The surface covered by this nanobody was largely hydrophobic: one face of a helix, the strands beside it, and a more polar loop at the end of the chain. It belonged to a glutaredoxin-C6-like protein from malvids.

The target: MALSKAKQIVSSAPVVVFSKSYCGFCNRVKQLFTQLGAAYKAIELDEERDGYEIQSALAEWTGRRTVPNVFISSKHIGGSDS

The starting nanobody: QVQLVESGGGLVQAGGSLRLSCAASGSIGKFWLMGWYRQAPGKQRDFLAVISSKGNTGYADSVKGRFTISRDNAKNTAYLQMNSLKVEDTAVYYCAAIGSRVNLALYWGQGTQVTVSS

Every structure and binding outcome here was predicted, and none was measured. Numbering is sequential along each chain and follows no antibody scheme.

At the outset, the binder's W32 in CDR1 spanned helix, strands and loop. CDR2 lay along the strands, while CDR3 reached the loop and shared the helix with the framework. Each variant was compared with the best design so far, which we'll call the baseline.

## Variant 1: L33I/G58L

We begin with L33->I/G58->L. The binder's L33 rested on the target's F33, and its G58 only grazed target I72 and S73. The pair was predicted to bind more tightly and became the baseline. Isoleucine kept target F33 and added I77, while leucine reached target P14 and I72. Broader hydrophobic coverage probably helped, though neither mutation can be credited alone.

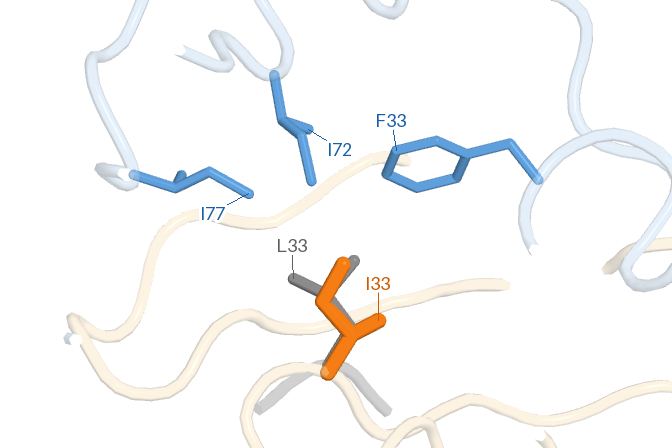
L33->I beside target F33, I72 and I77, with the old side chain gray, the new one orange and target residues blue. In every panel, a dashed line is a polar contact in that particular model; only those that persist from model to model count as bonds in the text.

## Variant 2: S100R/L106I

In CDR3, S100->R/L106->I replaced a serine that brushed target S80 and a leucine lying on target Q35 and L36. Predicted affinity was about the same, so the baseline stayed. Arginine hydrogen-bonded to the backbone of target S82, and isoleucine added target L32, but the extra contacts brought no evident benefit.

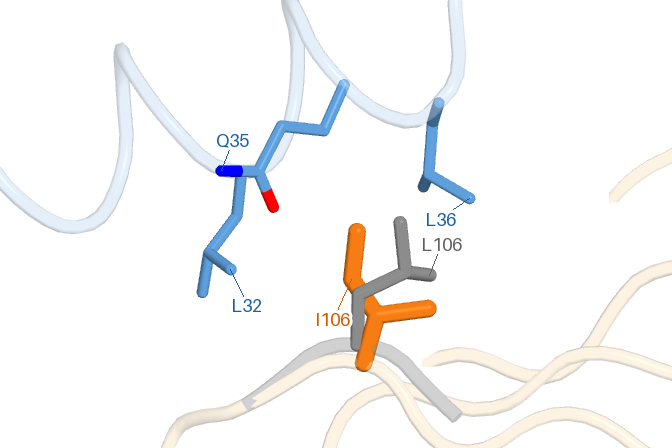
L106->I with target L32, Q35 and L36.

## Variant 3: R101T

R101->T removed an arginine that touched target F25, formed a salt bridge with D81 and shared a backbone hydrogen bond with S80. The predicted effect was neutral, and arginine was retained. Threonine preserved the packing and the backbone bond, adding hydrogen bonds to target S80 and D81. Apparently the salt bridge was replaceable.

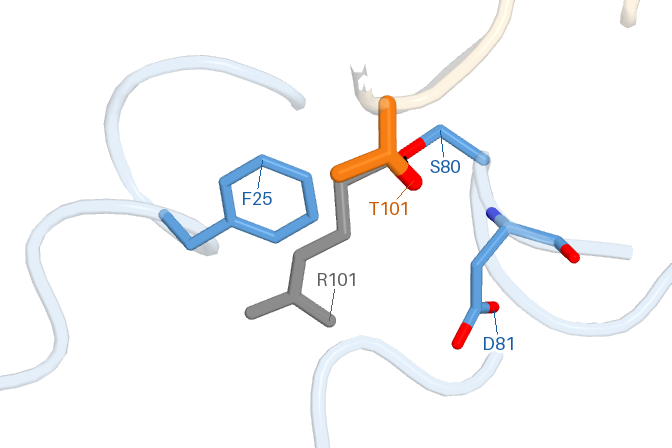
R101->T with target F25, S80 and D81.

## Variant 4: N56P

Over in CDR2, N56->P changed an asparagine that lay against target K75 and I77 and hydrogen-bonded to the backbone of H76. This variant ranked higher and was carried forward. Proline gave up the hydrogen bond but kept both packing partners. Its nonpolar ring may have suited that surface, or steadied the binder's loop.

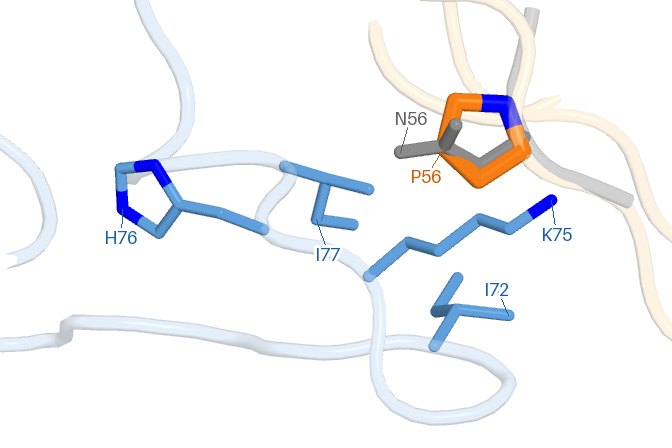
N56->P with target I72, K75, H76 and I77.

## Variant 5: S52L

Nearby, S52->L enlarged a serine that sat against target I77. Predicted affinity decreased sharply, and the mutation was dropped. Leucine reached target I72 as well, but the binder's K54 and P56 each lost a contact, and its W32 lost a hydrogen bond to target G79. The added bulk likely pushed neighbouring residues out of place.

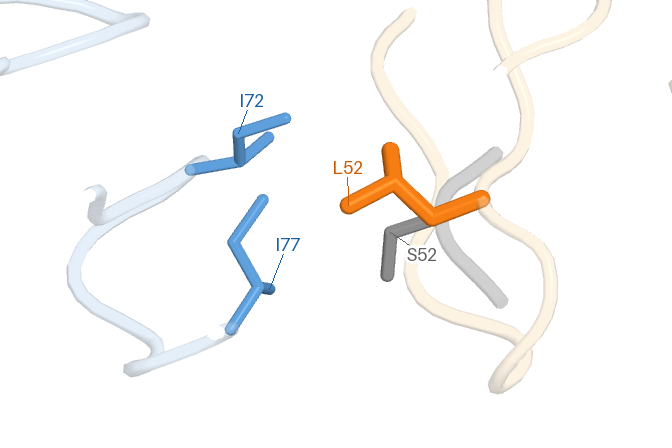
S52->L beside target I72 and I77.

## Variant 6: P56S

P56->S put a small polar residue where proline touched target K75 and I77. The result was expected to be a weaker binder, so proline stayed. Serine held on to target K75 but not I77, consistent with a preference for nonpolar packing at this position.

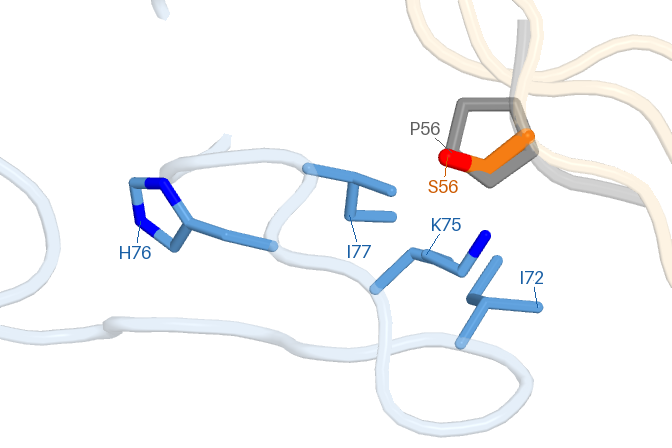
P56->S with target I72, K75, H76 and I77.

## Variant 7: S100R/L106Y

With S100->R/L106->Y we return to CDR3, where serine skimmed target S80 and S82 and leucine met target Q35 and L36. The predicted effect was positive, and both mutations entered the baseline.

Arginine hydrogen-bonded to the backbones of target D81 and S82. Tyrosine lay on target L32 and Q35, and the binder's framework F47 gained target G37 and A38. The contrast with variant 2 pointed toward tyrosine, although the baselines differed.

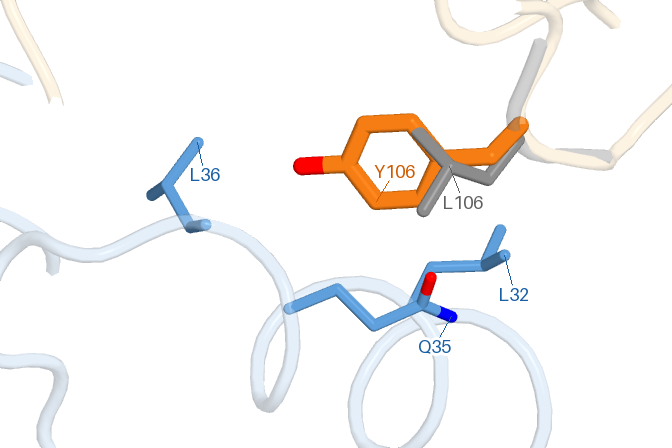
L106->Y with target L32, Q35 and L36.

## Variant 8: W32L

W32->L replaced the tryptophan that contacted target V29, F33, V70, I77, G79 and S80, with hydrogen bonds to the backbones of I77 and G79. The variant was predicted to bind far more weakly and was discarded. Leucine scarcely reached target I77 and G79. It presumably lacked the breadth to fill this site, and its side chain could not donate a hydrogen bond.

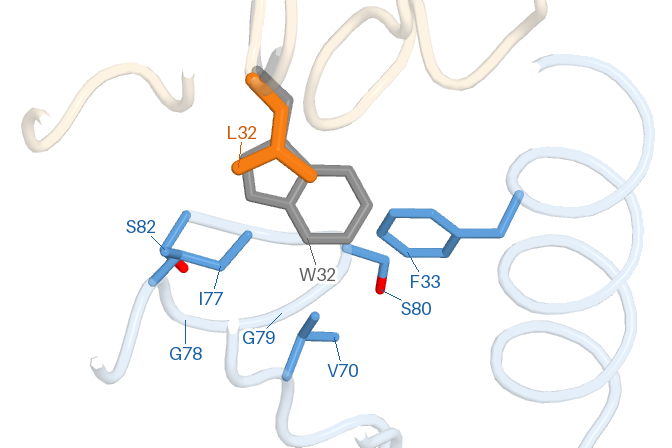
W32->L among target F33, V70, I77, G78, G79, S80 and S82.

## Variant 9: I33V/L58F

I33->V/L58->F shortened the isoleucine on target F33 and I77 and enlarged the leucine on target P14 and I72. The pair ranked lower and was not kept. Valine lost target I77, phenylalanine lost target I72, and the binder's Y37 came away from target L36. A poorer fit against the strands was plausible, but either mutation could have been responsible.

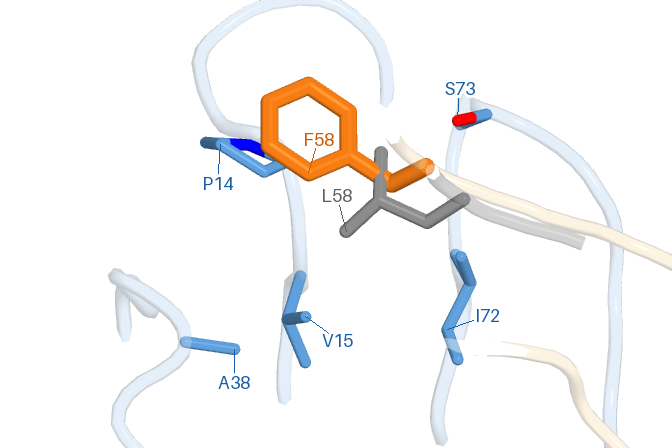
L58->F with target P14, V15, A38, I72 and S73.

## Variant 10: K54G

K54->G removed a side chain that leaned on target I77. Predicted affinity decreased, and lysine remained. Glycine made no lasting contact, and the binder's I98 lost target F33. Lysine's hydrocarbon stem may have supplied useful packing, or glycine may have made CDR2 too flexible.

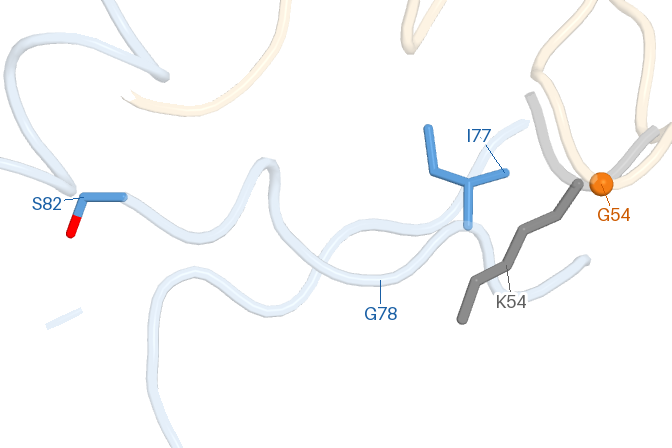
K54->G near target I77, G78 and S82.

## Variant 11: Y106I

Y106->I changed only the tyrosine lying on target L32 and Q35. The predicted effect was negative, so tyrosine was kept. Isoleucine touched both residues and target L36 too, yet the binder's F47 lost target G37 and A38. This isolated the advantage of tyrosine over isoleucine, which perhaps came from how it seated the neighbouring framework.

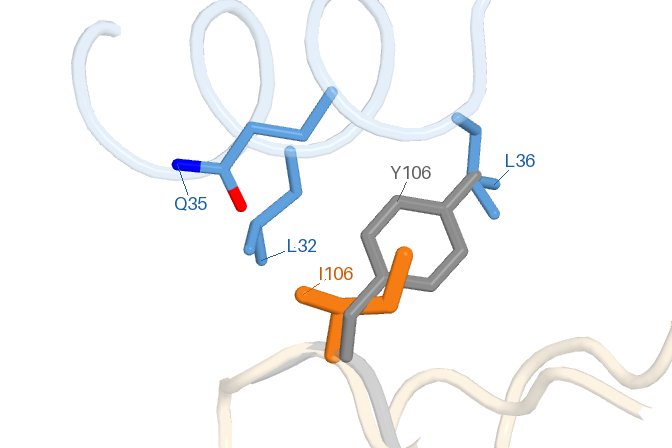
Y106->I with target L32, Q35 and L36.

## Variant 12: L58A/Y106L

L58->A/Y106->L altered the leucine on target P14 and I72 together with the tyrosine on target L32 and Q35. This was expected to be a much weaker binder, and the baseline held. Alanine hardly reached its neighbours, leucine settled on target Q35 and L36, and CDR1 lost contacts with target I77. Shrinking both side chains probably loosened the fit, in unknown shares.

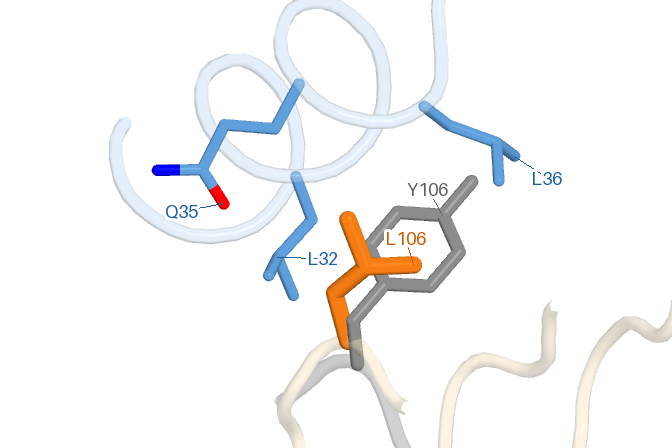
Y106->L with target L32, Q35 and L36.

## Variant 13: S52T

S52->T added one methyl group to the serine against target I77. The variant ranked far lower and was set aside. Threonine still touched that residue, but the binder's W32 lost its hydrogen bond to it and I33 lost its packing there. Together with variant 5, this suggested very little spare room around the serine.

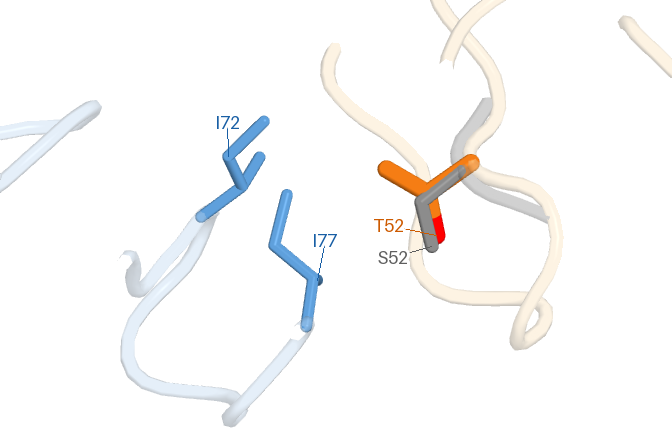
S52->T beside target I72 and I77.

## Variant 14: I98W

I98->W put a large aromatic residue in place of an isoleucine touching target F33. Predicted affinity decreased greatly, and isoleucine stayed. The new ring lay on target L32 and L36 instead, while the binder's W32 and I33 again lost interactions with target I77. It seemed to disturb the packing around it.

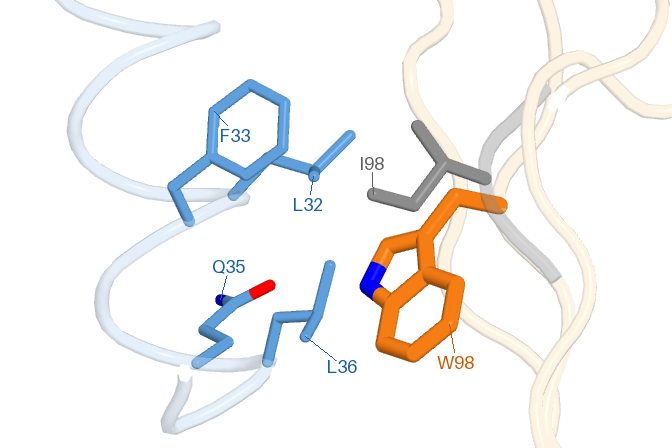
I98->W with target L32, F33, Q35 and L36.

## Variant 15: L104S

L104->S replaced a leucine that contacted target R28, V29, L32 and S80, and whose backbone hydrogen-bonded to R28. The variant was predicted to bind more tightly and became the baseline.

Serine retained only the backbone bond. The binder's W32 exchanged target V29, F33 and S80 for F25 and G78, and its I33 gained target L32. Removing bulk may have let CDR1 settle differently, though the contacts alone did not explain the gain.

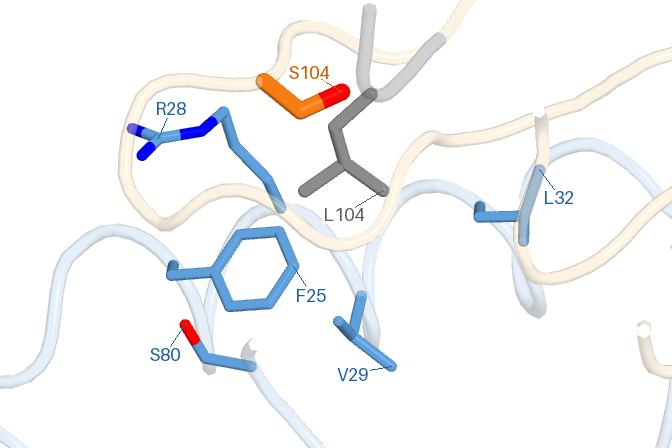
L104->S with target F25, R28, V29, L32 and S80.

## Variant 16: P56I

P56->I exchanged the proline on target K75 and I77 for a branched hydrophobic residue. It ranked about level with the baseline, which kept proline. Isoleucine maintained both contacts and added target I72, suggesting that nonpolar packing could serve here without proline's ring.

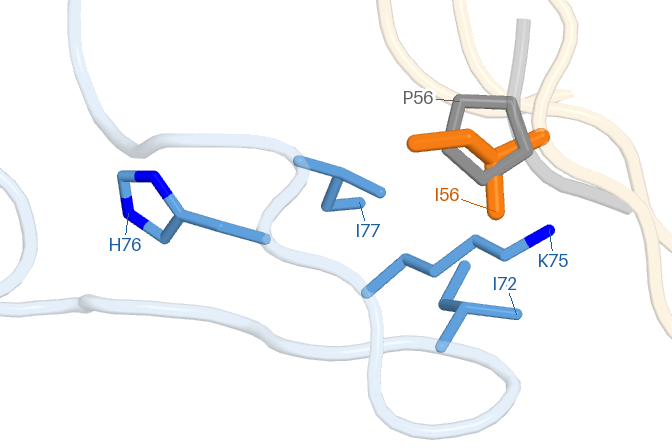
P56->I with target I72, K75, H76 and I77.

## Variant 17: P56K

P56->K placed a positive charge at that same contact with target K75 and I77. This variant was predicted to bind more weakly and was not adopted. Lysine touched both residues, so lost packing partners were not the explanation. Repulsion from target K75, or greater flexibility, could have been the cost.

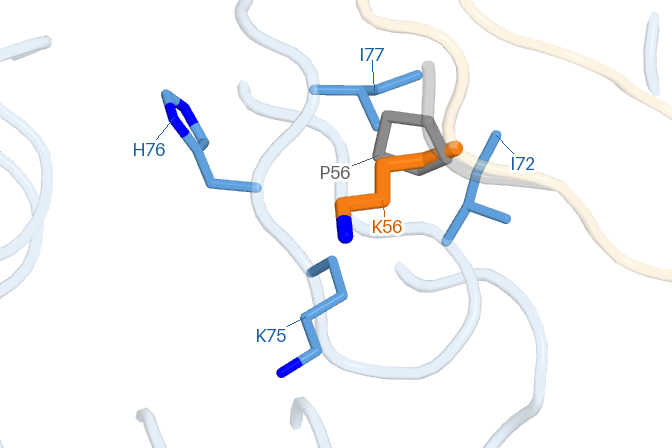
P56->K with target I72, K75, H76 and I77.

## Variant 18: L58R/G99L

L58->R/G99->L changed a leucine that now rested on target P14 and a glycine just within reach of target F25. The predicted effect was strongly negative, and neither mutation was kept. Arginine still met target P14, the new leucine found no stable partner, and the binder's R100 lost a backbone hydrogen bond to target S80. Charge on a nonpolar patch or strain in CDR3 might have explained it.

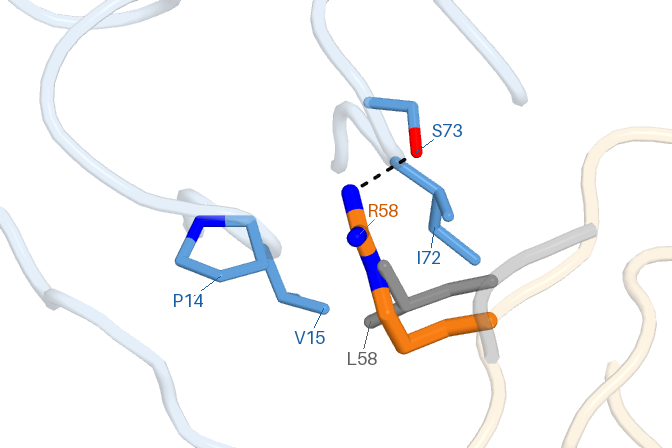
L58->R with target P14, V15, I72 and S73.

## The resulting design

The best design was variant 15, carrying L33->I/N56->P/G58->L/S100->R/L104->S/L106->Y. It ranked far higher than the start, and its interface was predicted with confidence.

Its sequence: QVQLVESGGGLVQAGGSLRLSCAASGSIGKFWIMGWYRQAPGKQRDFLAVISSKGPTLYADSVKGRFTISRDNAKNTAYLQMNSLKVEDTAVYYCAAIGRRVNSAYYWGQGTQVTVSS

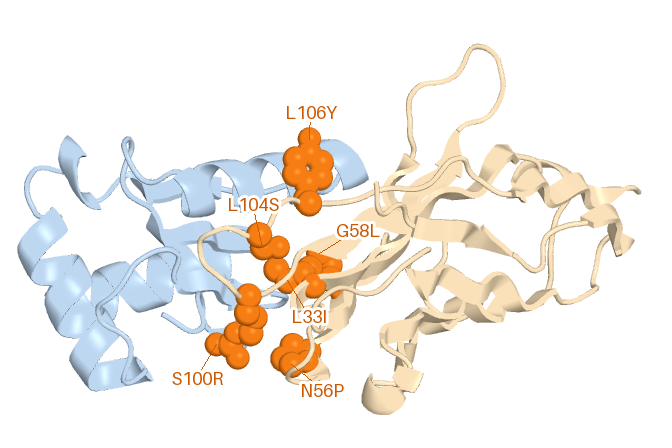
The final complex, with the target pale blue, the binder pale orange and side chains that differ from the start as orange spheres.

So what did this target want from a binder? At the centre, the predictions favored tryptophan at binder position 32, spanning target F25, V70 and I77 through G79. Around target I77, they favored a small serine at binder position 52, lysine over glycine at 54, and nonpolar proline or isoleucine at 56. The binder's aliphatic I33 and L58 were favored as a pair.

Along the target helix, the preference was for isoleucine at binder position 98, serine over leucine at 104 and tyrosine at 106, with the framework covering target Q35 through A38. The binder's R100 ended in a salt bridge with target D81, but also sat near the like-charged target R64, and its own contribution was never isolated.

The predictions argued against enlarging binder positions 52 or 98, shrinking 32, or putting serine or lysine at 56. They favored side chains that fitted alongside their neighbours, even when that meant touching less of the target.